Our starting design was a 117-residue nanobody against a thymidylate kinase-like domain-containing protein from Bacillales. Every structure and binding outcome here was predicted by computer, and none was measured in an assay.

The target: MTTRPKQLIIIDGMPGSGKTTCASSAAELLTSRGVANRCILELEENHPLFIRGYEFTSLADEDQAELFTIQLEAVFRRFVEERLGSGDEVTVIESVLFQDAVSCAHHMGMALPELIKLTASLQEILAALNPVLIYFYQPDVEAQWRFICSVRGNEWGPVSLHTDEDFREAAALWSGSQAFVRSVVDVWDIPKLVIENKDYRWAEYKQRVGGFIEEQVINVY

The starting nanobody: QVQLQESGGGLVQAGGSLRLSCAASGSILIIYSMGWYRQAPGKQRELVAVIEGGSTKYADSVKGRFTISRDNAKNTVYLQMDSLRPEDTAVYYCNAELFSPIIDGYWGQGTQVTVSS

Predicted structure:
């Protein structure tokens, strides 16, 4: 009756950070080392951590914020139970905790005390999976949005990012949520690797991620 | 928060045209894409057209007849509907998807389009 504790690799950061490639590479590394694993990418069909069937218009509304929190906690608890009962030794998730859940709540107006409680609750729920974190921090958010637009274009939905002021406004929005997330990451008492993307050195970042996974996940056995 | 205001629905003869508008206001920078869906009586809501990242997609049933476009100065997305048929009769909903897929996006309240024979 010797069972190894399950582990969770969380790969997160704001849009355009290379998280999907990083998550796929992490899963490939685990597989090459004989570690049973499950990689759940952000755009996976029927994603287990997404809330469906509810309409949210503002999380500044206390009733909507409460419903969002209850539903999000429920899917996270169900996810943990399912992963603990699975045959996989390691689960890899990307984007869902900070970029998607926490930043979405922030951008939709959830009050700071409630956002703090939600974030702490999700961290507590995930603790059973012995999480480690790889976090991509963007020091220059405006440059990041210019980079994203250089790859995908300047127009989507009702948004048009062309002028310096347009980019400053986008940067202000995302800097706010990233600042909150960074404050949580800095004090989160788990193994973590923070990569500050100053110059888009993706090959160097990949090597650091691989080393971190070797040390904190693979070689811990 | 984001608000979506639809307009432009109504009654039109078969073969005619209508232009729907959806104006977005509020914190629009969290929006990734916008589109139009429709729901006919007794049927499920279906995608009509979506515009995202400079690309457009259309349902096969409307391709060549409907055109989605935008006026970013007004934060407005349009659906130009030409060569209308009675089977296009439905409530048309504007939808805005967010950068985060954690929840469903925003929906407008719907505008009725009725195409008579």
């Amino acid at each position: 009756m010797t069972t190894r504790p399950k582990q969770l690799i969380i790969i997160d950061g704001m849009p355009g950070s290379g998280k999907t490639t990083c998550a796929s590479s992490a899963a490939e590394l685990l597989t090459s080392r004989g570690v049973a694993n499950r990689c759940i990418l952000e755009l996976e069909e029927n994603h287990p951590l997404f809330i469906r069937g509810y309409e949210f218009t503002s999380l500044a509304d206390e009733d909507q914020a409460e419903l969002f929190t209850i539903q999000l906690e429920a899917v996270f608890r169900r996810f943990v139970e399912e992963r603990l009962g699975s045959g996989d030794e390691v689960t890899v998730i990307e984007s869902v905790l900070f970029q998607d859940a926490v930043s979405c709540a922030h951008h939709m107006g959830m009050a700071l005390p409630e956002l703090i409680k939600l974030t702490a609750s999700l961290q507590e729920i995930l603790a059973a999976l012995n999480p480690v974190l790889i976090y991509f921090y963007q020091p220059d958010v405006e440059a990041q949005w210019r980079f994203i637009c250089s790859v995908r274009g300047n127009e989507w939905g009702p948004v048009s990012l062309h002028t310096d002021e347009d980019f400053r406004e986008a940067a202000a929005l995302w800097s706010g949520s990233q600042a909150f997330v960074r404050s949580v990451v800095d004090v989160w008492d788990i193994p973590k690797l923070v990569i500050e993307n100053k110059d888009y050195r993706w090959a160097e970042y990949k090597q650091r991620v691989g080393g971190f996974i070797e040390e904190q996940v693979i070689n811990v056995y | 928060q984001v608000q979506l205001q639809e307009s432009g629905g109504g009654l039109v003869q078969a073969g005619g045209s209508l232009r729907l508008s959806c104006a977005a206001s509020g914190s629009i920078l969290i929006i990734y894409s916008m589109g139009w869906y429709r729901q006919a009586p007794g049927k499920q809501r279906e995608l009509v057209a979506v515009i995202e990242g400079g690309s457009t997609k259309y349902a096969d049933s409307v391709k060549g007849r409907f055109t989605i476009s935008r006026d970013n100065a007004k934060n407005t997305v349009y659906l130009q509907m030409d060569s209308l048929r009675p089977e296009d009769t439905a409530v048309y909903y504007c939808n805005a998807e967010l950068f985060s897929p954690i929840i469903d996006g925003y929906w407008g309240q719907g505008t009725q389009v009725t195409v008579s024979s």

Residues are numbered sequentially along each chain, without an antibody scheme. The nanobody sat with its CDR3 between the target's loop around Arg52 and its helix around Asp100, placing binder Ile102 and Ile103 among mostly hydrophobic side chains. CDR1 and nearby framework residues leaned on a second target loop, around Trp156 and Pro158.

## Trial 1: positions 30 and 32

The first edits were Ile30 to Ser and Tyr32 to Phe, in CDR1. Ile30 had rested on target His107, and Tyr32 on target Arg152. The predicted outcome for engagement of the target was a large loss.

Ser30 found no lasting partner, Phe32 only grazed target Pro158, and the pose shifted, costing binder Ile31 its backbone hydrogen bond to target Trp156. Ile30's bulk, Tyr32's hydroxyl, or both may have kept CDR1 seated.

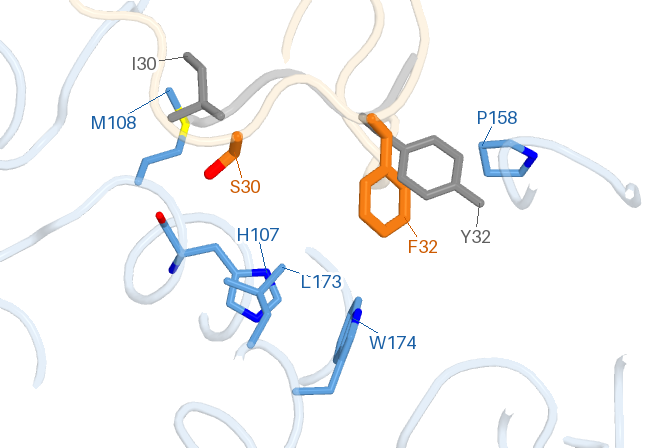
Ile30 to Ser and Tyr32 to Phe, with the old binder laid onto the new pose, old side chains gray, new ones orange, and target residues including His107 and Pro158 blue. Only one of the repeated predictions is pictured each time, with dashes for its possible hydrogen bonds; the text follows the consensus of the predictions, so the two can differ.

## Trial 2: positions 34 and 100

Next came Met34 to Leu in CDR1 and Ser100 to Lys in CDR3. Met34 had touched target Gly157 and Pro158, while Ser100 lay against target Cys104 and hydrogen-bonded to the backbone of target Asp100. The variant's predicted affinity sank far below the running best.

No reliable pose emerged, so there were no contacts to interpret. Perhaps lysine was too long for a spot so near the helix.

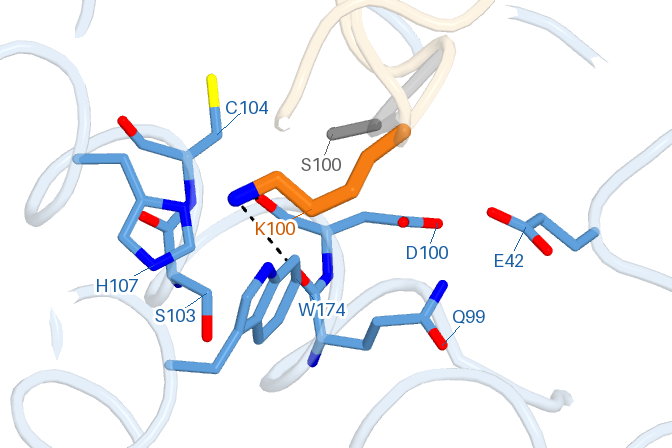
Ser100 to Lys near target Gln99, Asp100 and Cys104.

## Trial 3: positions 102 and 104

Within CDR3, Ile102 to Leu came with Asp104 to Glu. Ile102 had filled a pocket lined by target Phe50, Phe68, Leu72 and Cys104, and Asp104 had formed a salt bridge with target Arg52. The prediction for this pair on the target: impairment.

Leu102 kept most neighbours but lost target Cys104. Glu104 traded the salt bridge for a hydrogen bond to the backbone of target Gly53. Both edits conserved chemistry, suggesting that shape or reach mattered.

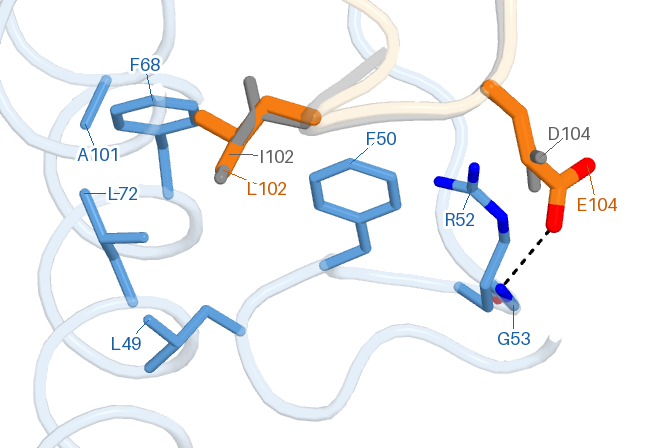
Ile102 to Leu and Asp104 to Glu among target Phe50, Arg52, Gly53 and Phe68.

## Trial 4: positions 53 and 99

This trial combined Gly53 to Ser in CDR2 with Phe99 to Trp in CDR3. The glycine had only brushed target Glu155 and Trp156, while Phe99 sat among target Trp145, Trp156 and Trp174. Carrying both edits, the binder formed a stronger predicted interaction, and it became the running best.

Trp99 kept those tryptophans and added target Pro15, Ile148 and Arg152. Ser53 hydrogen-bonded to the backbone of target Arg152. A better-filled aromatic pocket and a new polar anchor could each have helped.

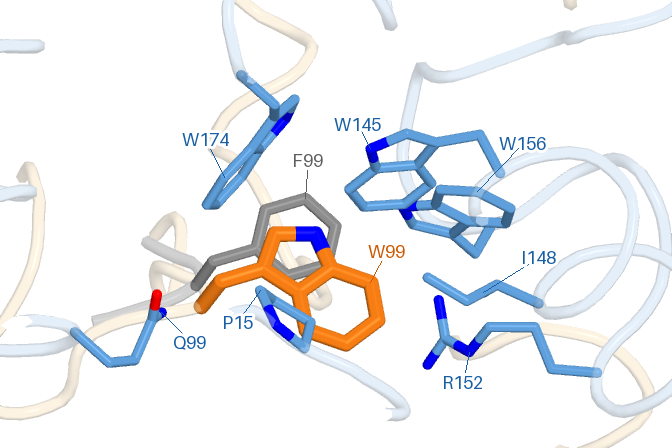
Phe99 to Trp among target Pro15, Trp145, Trp156 and Trp174.

## Trial 5: positions 100 and 106

Ser100 to Asn was paired with Tyr106 to His, both in CDR3. Ser100 had bonded to the backbone of target Asp100, and Tyr106 had covered target Thr57 and Met108. The computed outcome for engagement was a large loss.

Asn100 bonded to the backbone of target Gln99 instead, while His106 hardly reached the target. The smaller, more polar ring may have suited that partly hydrophobic patch poorly, though asparagine could also have contributed.

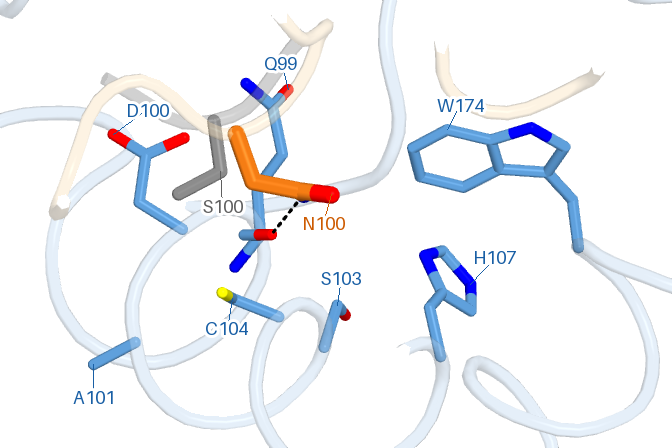
Ser100 to Asn beside target Gln99, Asp100 and Cys104.

## Trial 6: positions 52 and 105

Here the edits were Glu52 to Ala in CDR2 and Gly105 to Asn in CDR3. Glu52 had skimmed target Arg152, Glu155 and Trp156, and Gly105 had grazed target Phe56. This variant's modelled affinity fell far below the running best.

Neither replacement held a contact, and binder Trp99 lost target Trp174. The slight original contacts hardly explain such a drop. Possibly CDR3 depended on a backbone bend that glycine allows.

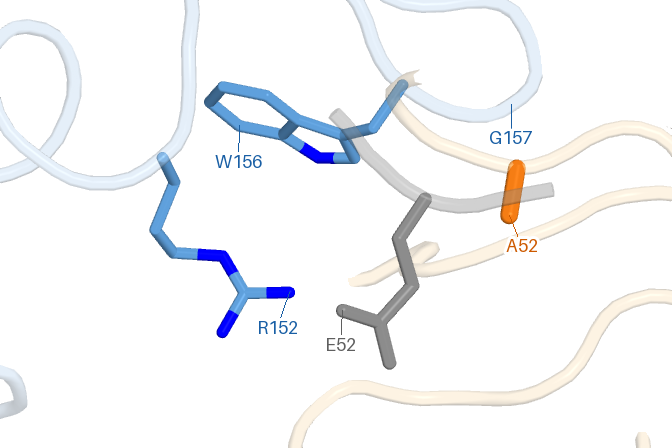
Glu52 to Ala near target Arg152, Trp156 and Gly157.

## Trial 7: positions 32 and 104

Then came Tyr32 to Leu and Asp104 to Tyr. Each old residue had leaned on an arginine: Tyr32 on target Arg152, with a backbone hydrogen bond, and Asp104 on target Arg52. Their expected effect on binding: severe impairment.

Leu32 made only glancing contacts. Tyr104 still lay against target Arg52, but binder Ile103 lost its backbone bond to that residue. Arginine pairs well with aromatic faces and carboxylates, so removing one of each may have been costly.

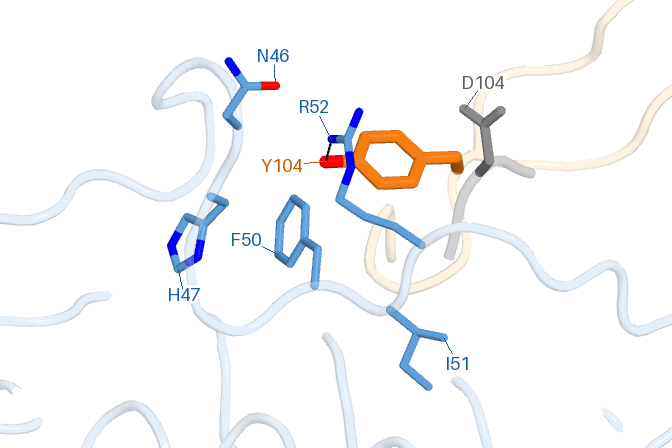
Asp104 to Tyr near target Phe50, Ile51 and Arg52.

## Trial 8: positions 102 and 103

Ile102 to Thr and Ile103 to Val changed two CDR3 neighbours. Ile102 had occupied the pocket by target Phe68, and Ile103 had touched target Ile51, Phe56, Phe68 and Met108. With these edits, the binder's predicted interaction was stronger than that of the running best, and both were carried forward.

Thr102 touched fewer hydrophobic residues but added hydrogen bonds to the backbones of target Asp100 and Ala101. Val103 kept its predecessor's partners. Threonine, branched like isoleucine, plausibly retained the fit while satisfying the pocket's polar edge, although neither edit was tested alone.

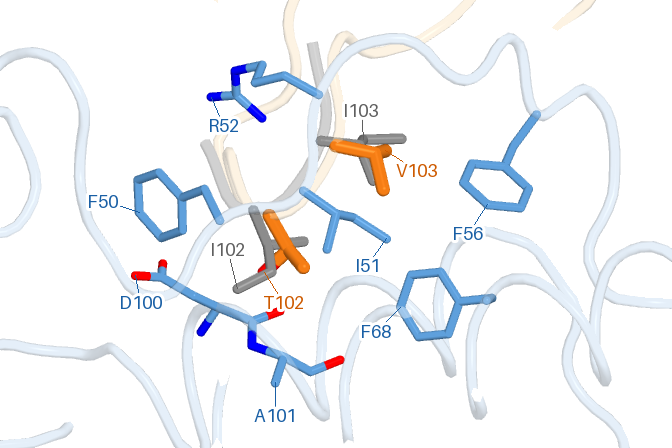
Ile102 to Thr and Ile103 to Val among target Ile51, Phe68, Asp100 and Ala101.

## Trial 9: positions 104 and 106

Asp104 to Glu returned, now with Tyr106 to Phe. Asp104 had been salt-bridged to target Arg52, and Tyr106 had rested on target Thr57 and Met108. For engagement of the target, the predicted outcome was a loss.

Phe106 spread onto target Phe56, Ser58 and Leu59, but Glu104 again lacked the salt bridge. That repetition suggests glutamate's extra carbon put the charge out of position.

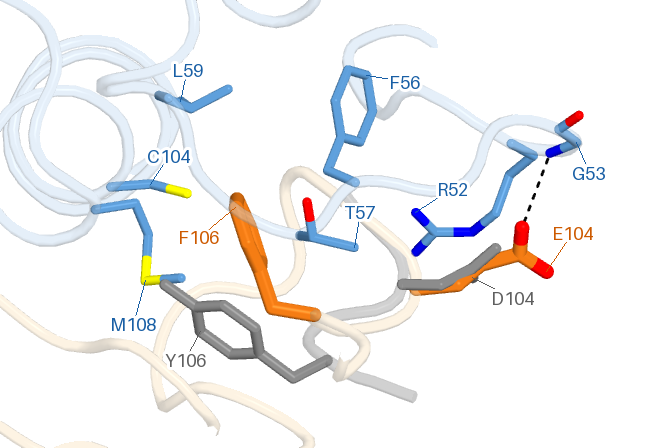
Tyr106 to Phe and Asp104 to Glu near target Arg52, Phe56 and Met108.

## Trial 10: positions 53 and 106

Tyr106 to Phe was next paired with a reversion, Ser53 to Gly. Tyr106 had the same partners as before, and Ser53 had touched target Trp156 and bonded to the backbone of target Arg152. The variant's computed affinity dropped below the running best.

The glycine lost that bond, and Phe106 merely kept tyrosine's contacts. This hints that serine was useful, without isolating its effect.

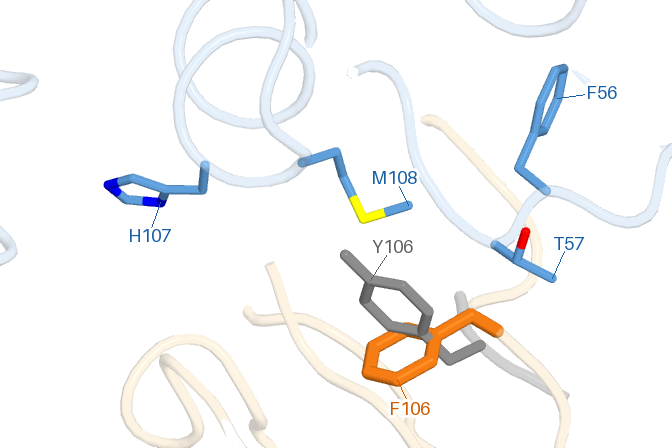
Tyr106 to Phe beside target Phe56, Thr57, His107 and Met108.

## Trial 11: positions 33 and 101

The next edits were Ser33 to Arg in CDR1 and Pro101 to Glu in CDR3. Ser33 had scarcely met target Gly157, whereas Pro101 nestled against target Glu42, Phe50 and Asp100. The prediction for the pair: a large impairment.

Arg33 found no stable partner. Glu101 kept target Phe50 and gained Leu43, but left both acidic residues. Repulsion between like charges is a reasonable guess, though arginine's bulk may also have hurt.

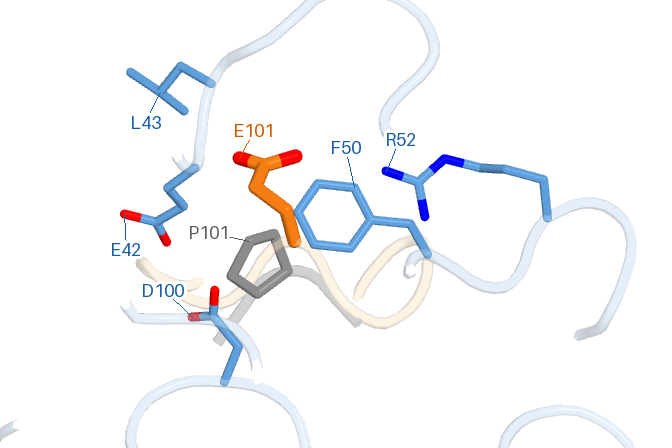
Pro101 to Glu near target Glu42, Leu43, Phe50 and Asp100.

## Trial 12: positions 32 and 99

Tyr32 to Trp came with Trp99 to Met. By now Tyr32 only skirted target Arg152, Trp156 and Gly157, while Trp99 touched target Pro15, Arg152 and the three pocket tryptophans. Carrying these edits, the binder formed a weaker predicted interaction than the running best.

Trp32 settled against target Arg152 and Trp156, but Met99 retained only target Trp145 and Trp156. A slim, flexible chain probably filled the pocket less well than a broad ring.

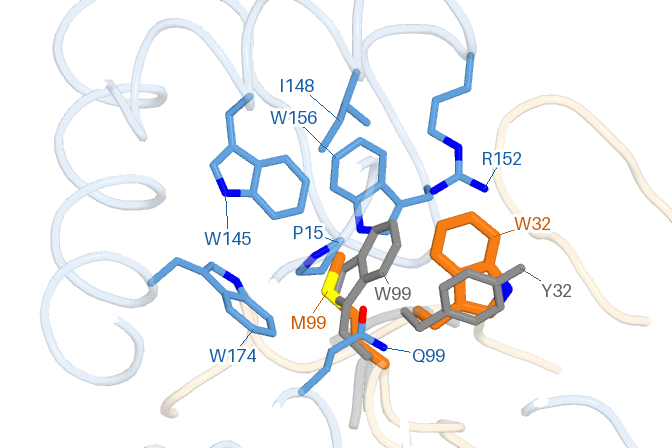
Trp99 to Met and Tyr32 to Trp among target Trp145, Arg152, Trp156 and Trp174.

## Trial 13: positions 29 and 106

Leu29 to Tyr in CDR1 accompanied Tyr106 to Phe. Leu29 had touched target Glu169, and Tyr106 target Thr57 and Met108. The predicted outcome for engagement was an improvement, and both edits entered the running best.

Tyr29 reached across target Val159, Leu161, Glu169 and Ala170, hydrogen-bonding to target Asp166 and, through its backbone, to target Trp174. Phe106 covered target Phe56 through Leu59, Cys104 and Met108. Because Phe106 had also appeared in two losing pairs, Tyr29's ring and hydroxyl seem the likelier contributors, but that remains an inference.

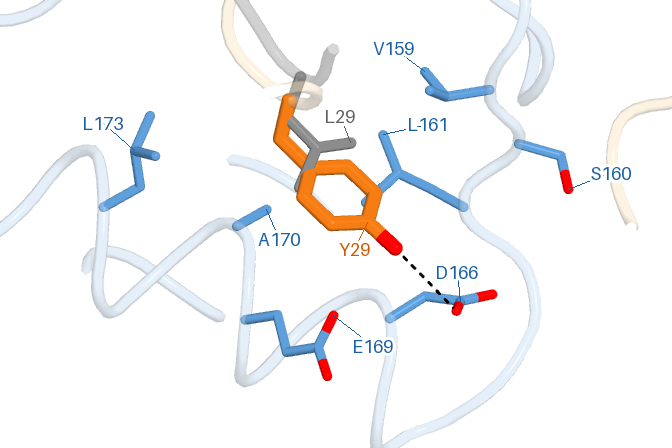
Leu29 to Tyr among target Val159, Leu161, Asp166 and Glu169.

## Trial 14: positions 32 and 105

This trial joined Tyr32 to Gly with Gly105 to Asn. Tyr32 had been lying against target Trp156, and Gly105 lightly touching target Phe56. The variant's expected affinity sank far below the running best.

The binder could not be placed with confidence, leaving no contacts to explain the result. Adding a glycine may have loosened CDR1, and removing one may have strained CDR3.

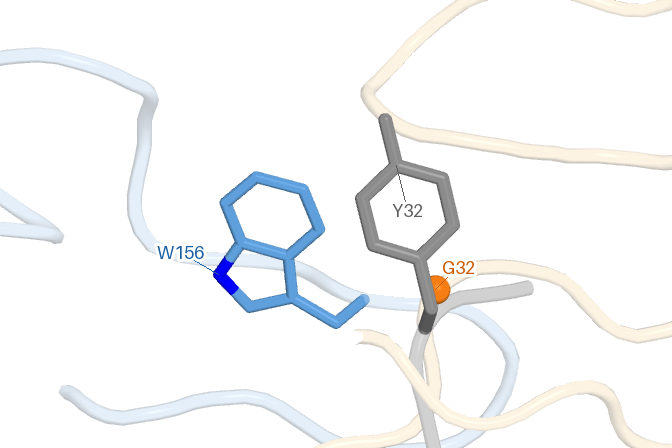
Tyr32 to Gly beside target Trp156, with the variant laid onto the earlier design's pose.

## Trial 15: positions 51 and 106

Ile51 to Met in CDR2 was tried with Phe106 to Pro. The isoleucine had just grazed target Gly157, while Phe106 spanned the patch around target Phe56 and Met108. Their modelled effect on binding: impairment.

Met51 stayed marginal, and Pro106 held no lasting contact. Proline lacks an aromatic face and restricts the backbone, either of which might account for the decline.

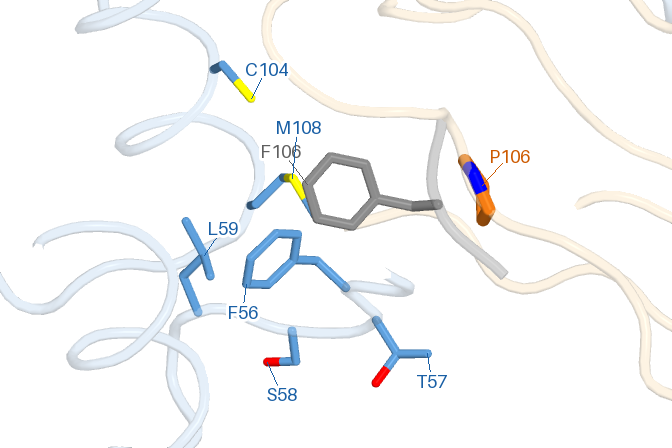
Phe106 to Pro near target Phe56, Leu59 and Met108.

## Trial 16: positions 27 and 101

Ser27 to Asn in CDR1 came with Pro101 to Ile. Ser27 had touched target Leu173, and Pro101 target Glu42, Phe50 and Asp100. With both edits, the binder's predicted interaction roughly matched that of the running best, which stayed unchanged.

Asn27 kept serine's partner. Ile101 stayed against target Glu42 and Phe50 and made a backbone hydrogen bond to target Asp100. Apparently another nonpolar residue could stand in for proline.

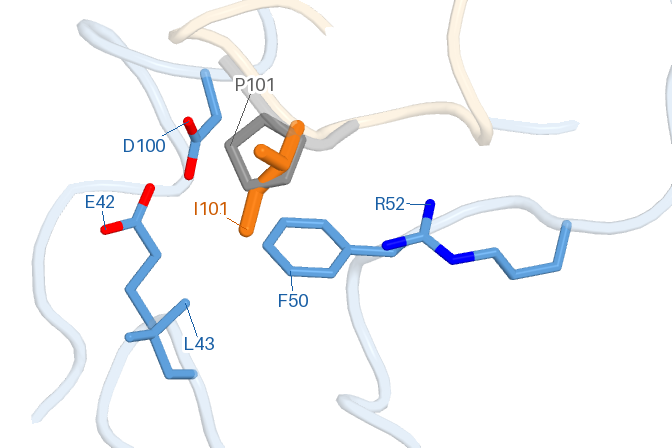
Pro101 to Ile near target Glu42, Phe50 and Asp100.

## The whole interface

The overall best design came from trial 13, with a confidently modelled interface and predicted binding far better than at the start. It carried Leu29 to Tyr, Gly53 to Ser, Phe99 to Trp, Ile102 to Thr, Ile103 to Val and Tyr106 to Phe.

Its sequence: QVQLQESGGGLVQAGGSLRLSCAASGSIYIIYSMGWYRQAPGKQRELVAVIESGSTKYADSVKGRFTISRDNAKNTVYLQMDSLRPEDTAVYYCNAELWSPTVDGFWGQGTQVTVSS

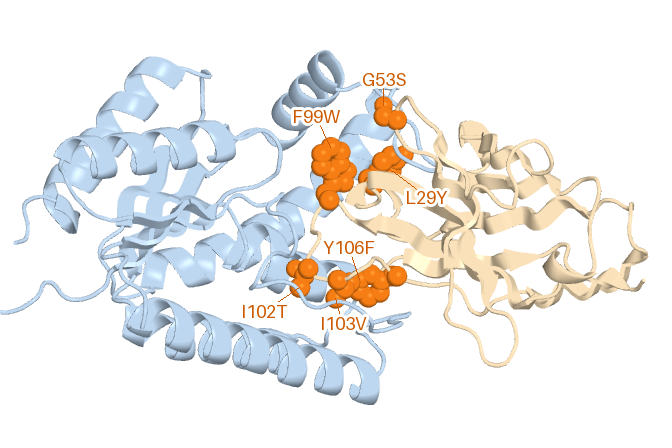
The whole final complex, with the target pale blue, the binder pale orange, and side chains that differ from the start as orange spheres.

So what did this target want? Bearing in mind that every edit had a partner, the predictions favored an interface carried by the binder's CDR3: a large aromatic at 99, a small serine at 100, a nonpolar residue at 101, threonine at 102 to bond with the target helix, a compact hydrophobe at 103, aspartate at 104, and phenylalanine or tyrosine at 106. In support, they favored binder tyrosines at 29 and 32, and serine at 53 to reach the target's backbone.

They went against designs with longer side chains at binder positions 100 or 104, a negative charge at 101 beside the target's acids, no large ring at 99 or 106, or a replacement for Tyr32 or Gly105.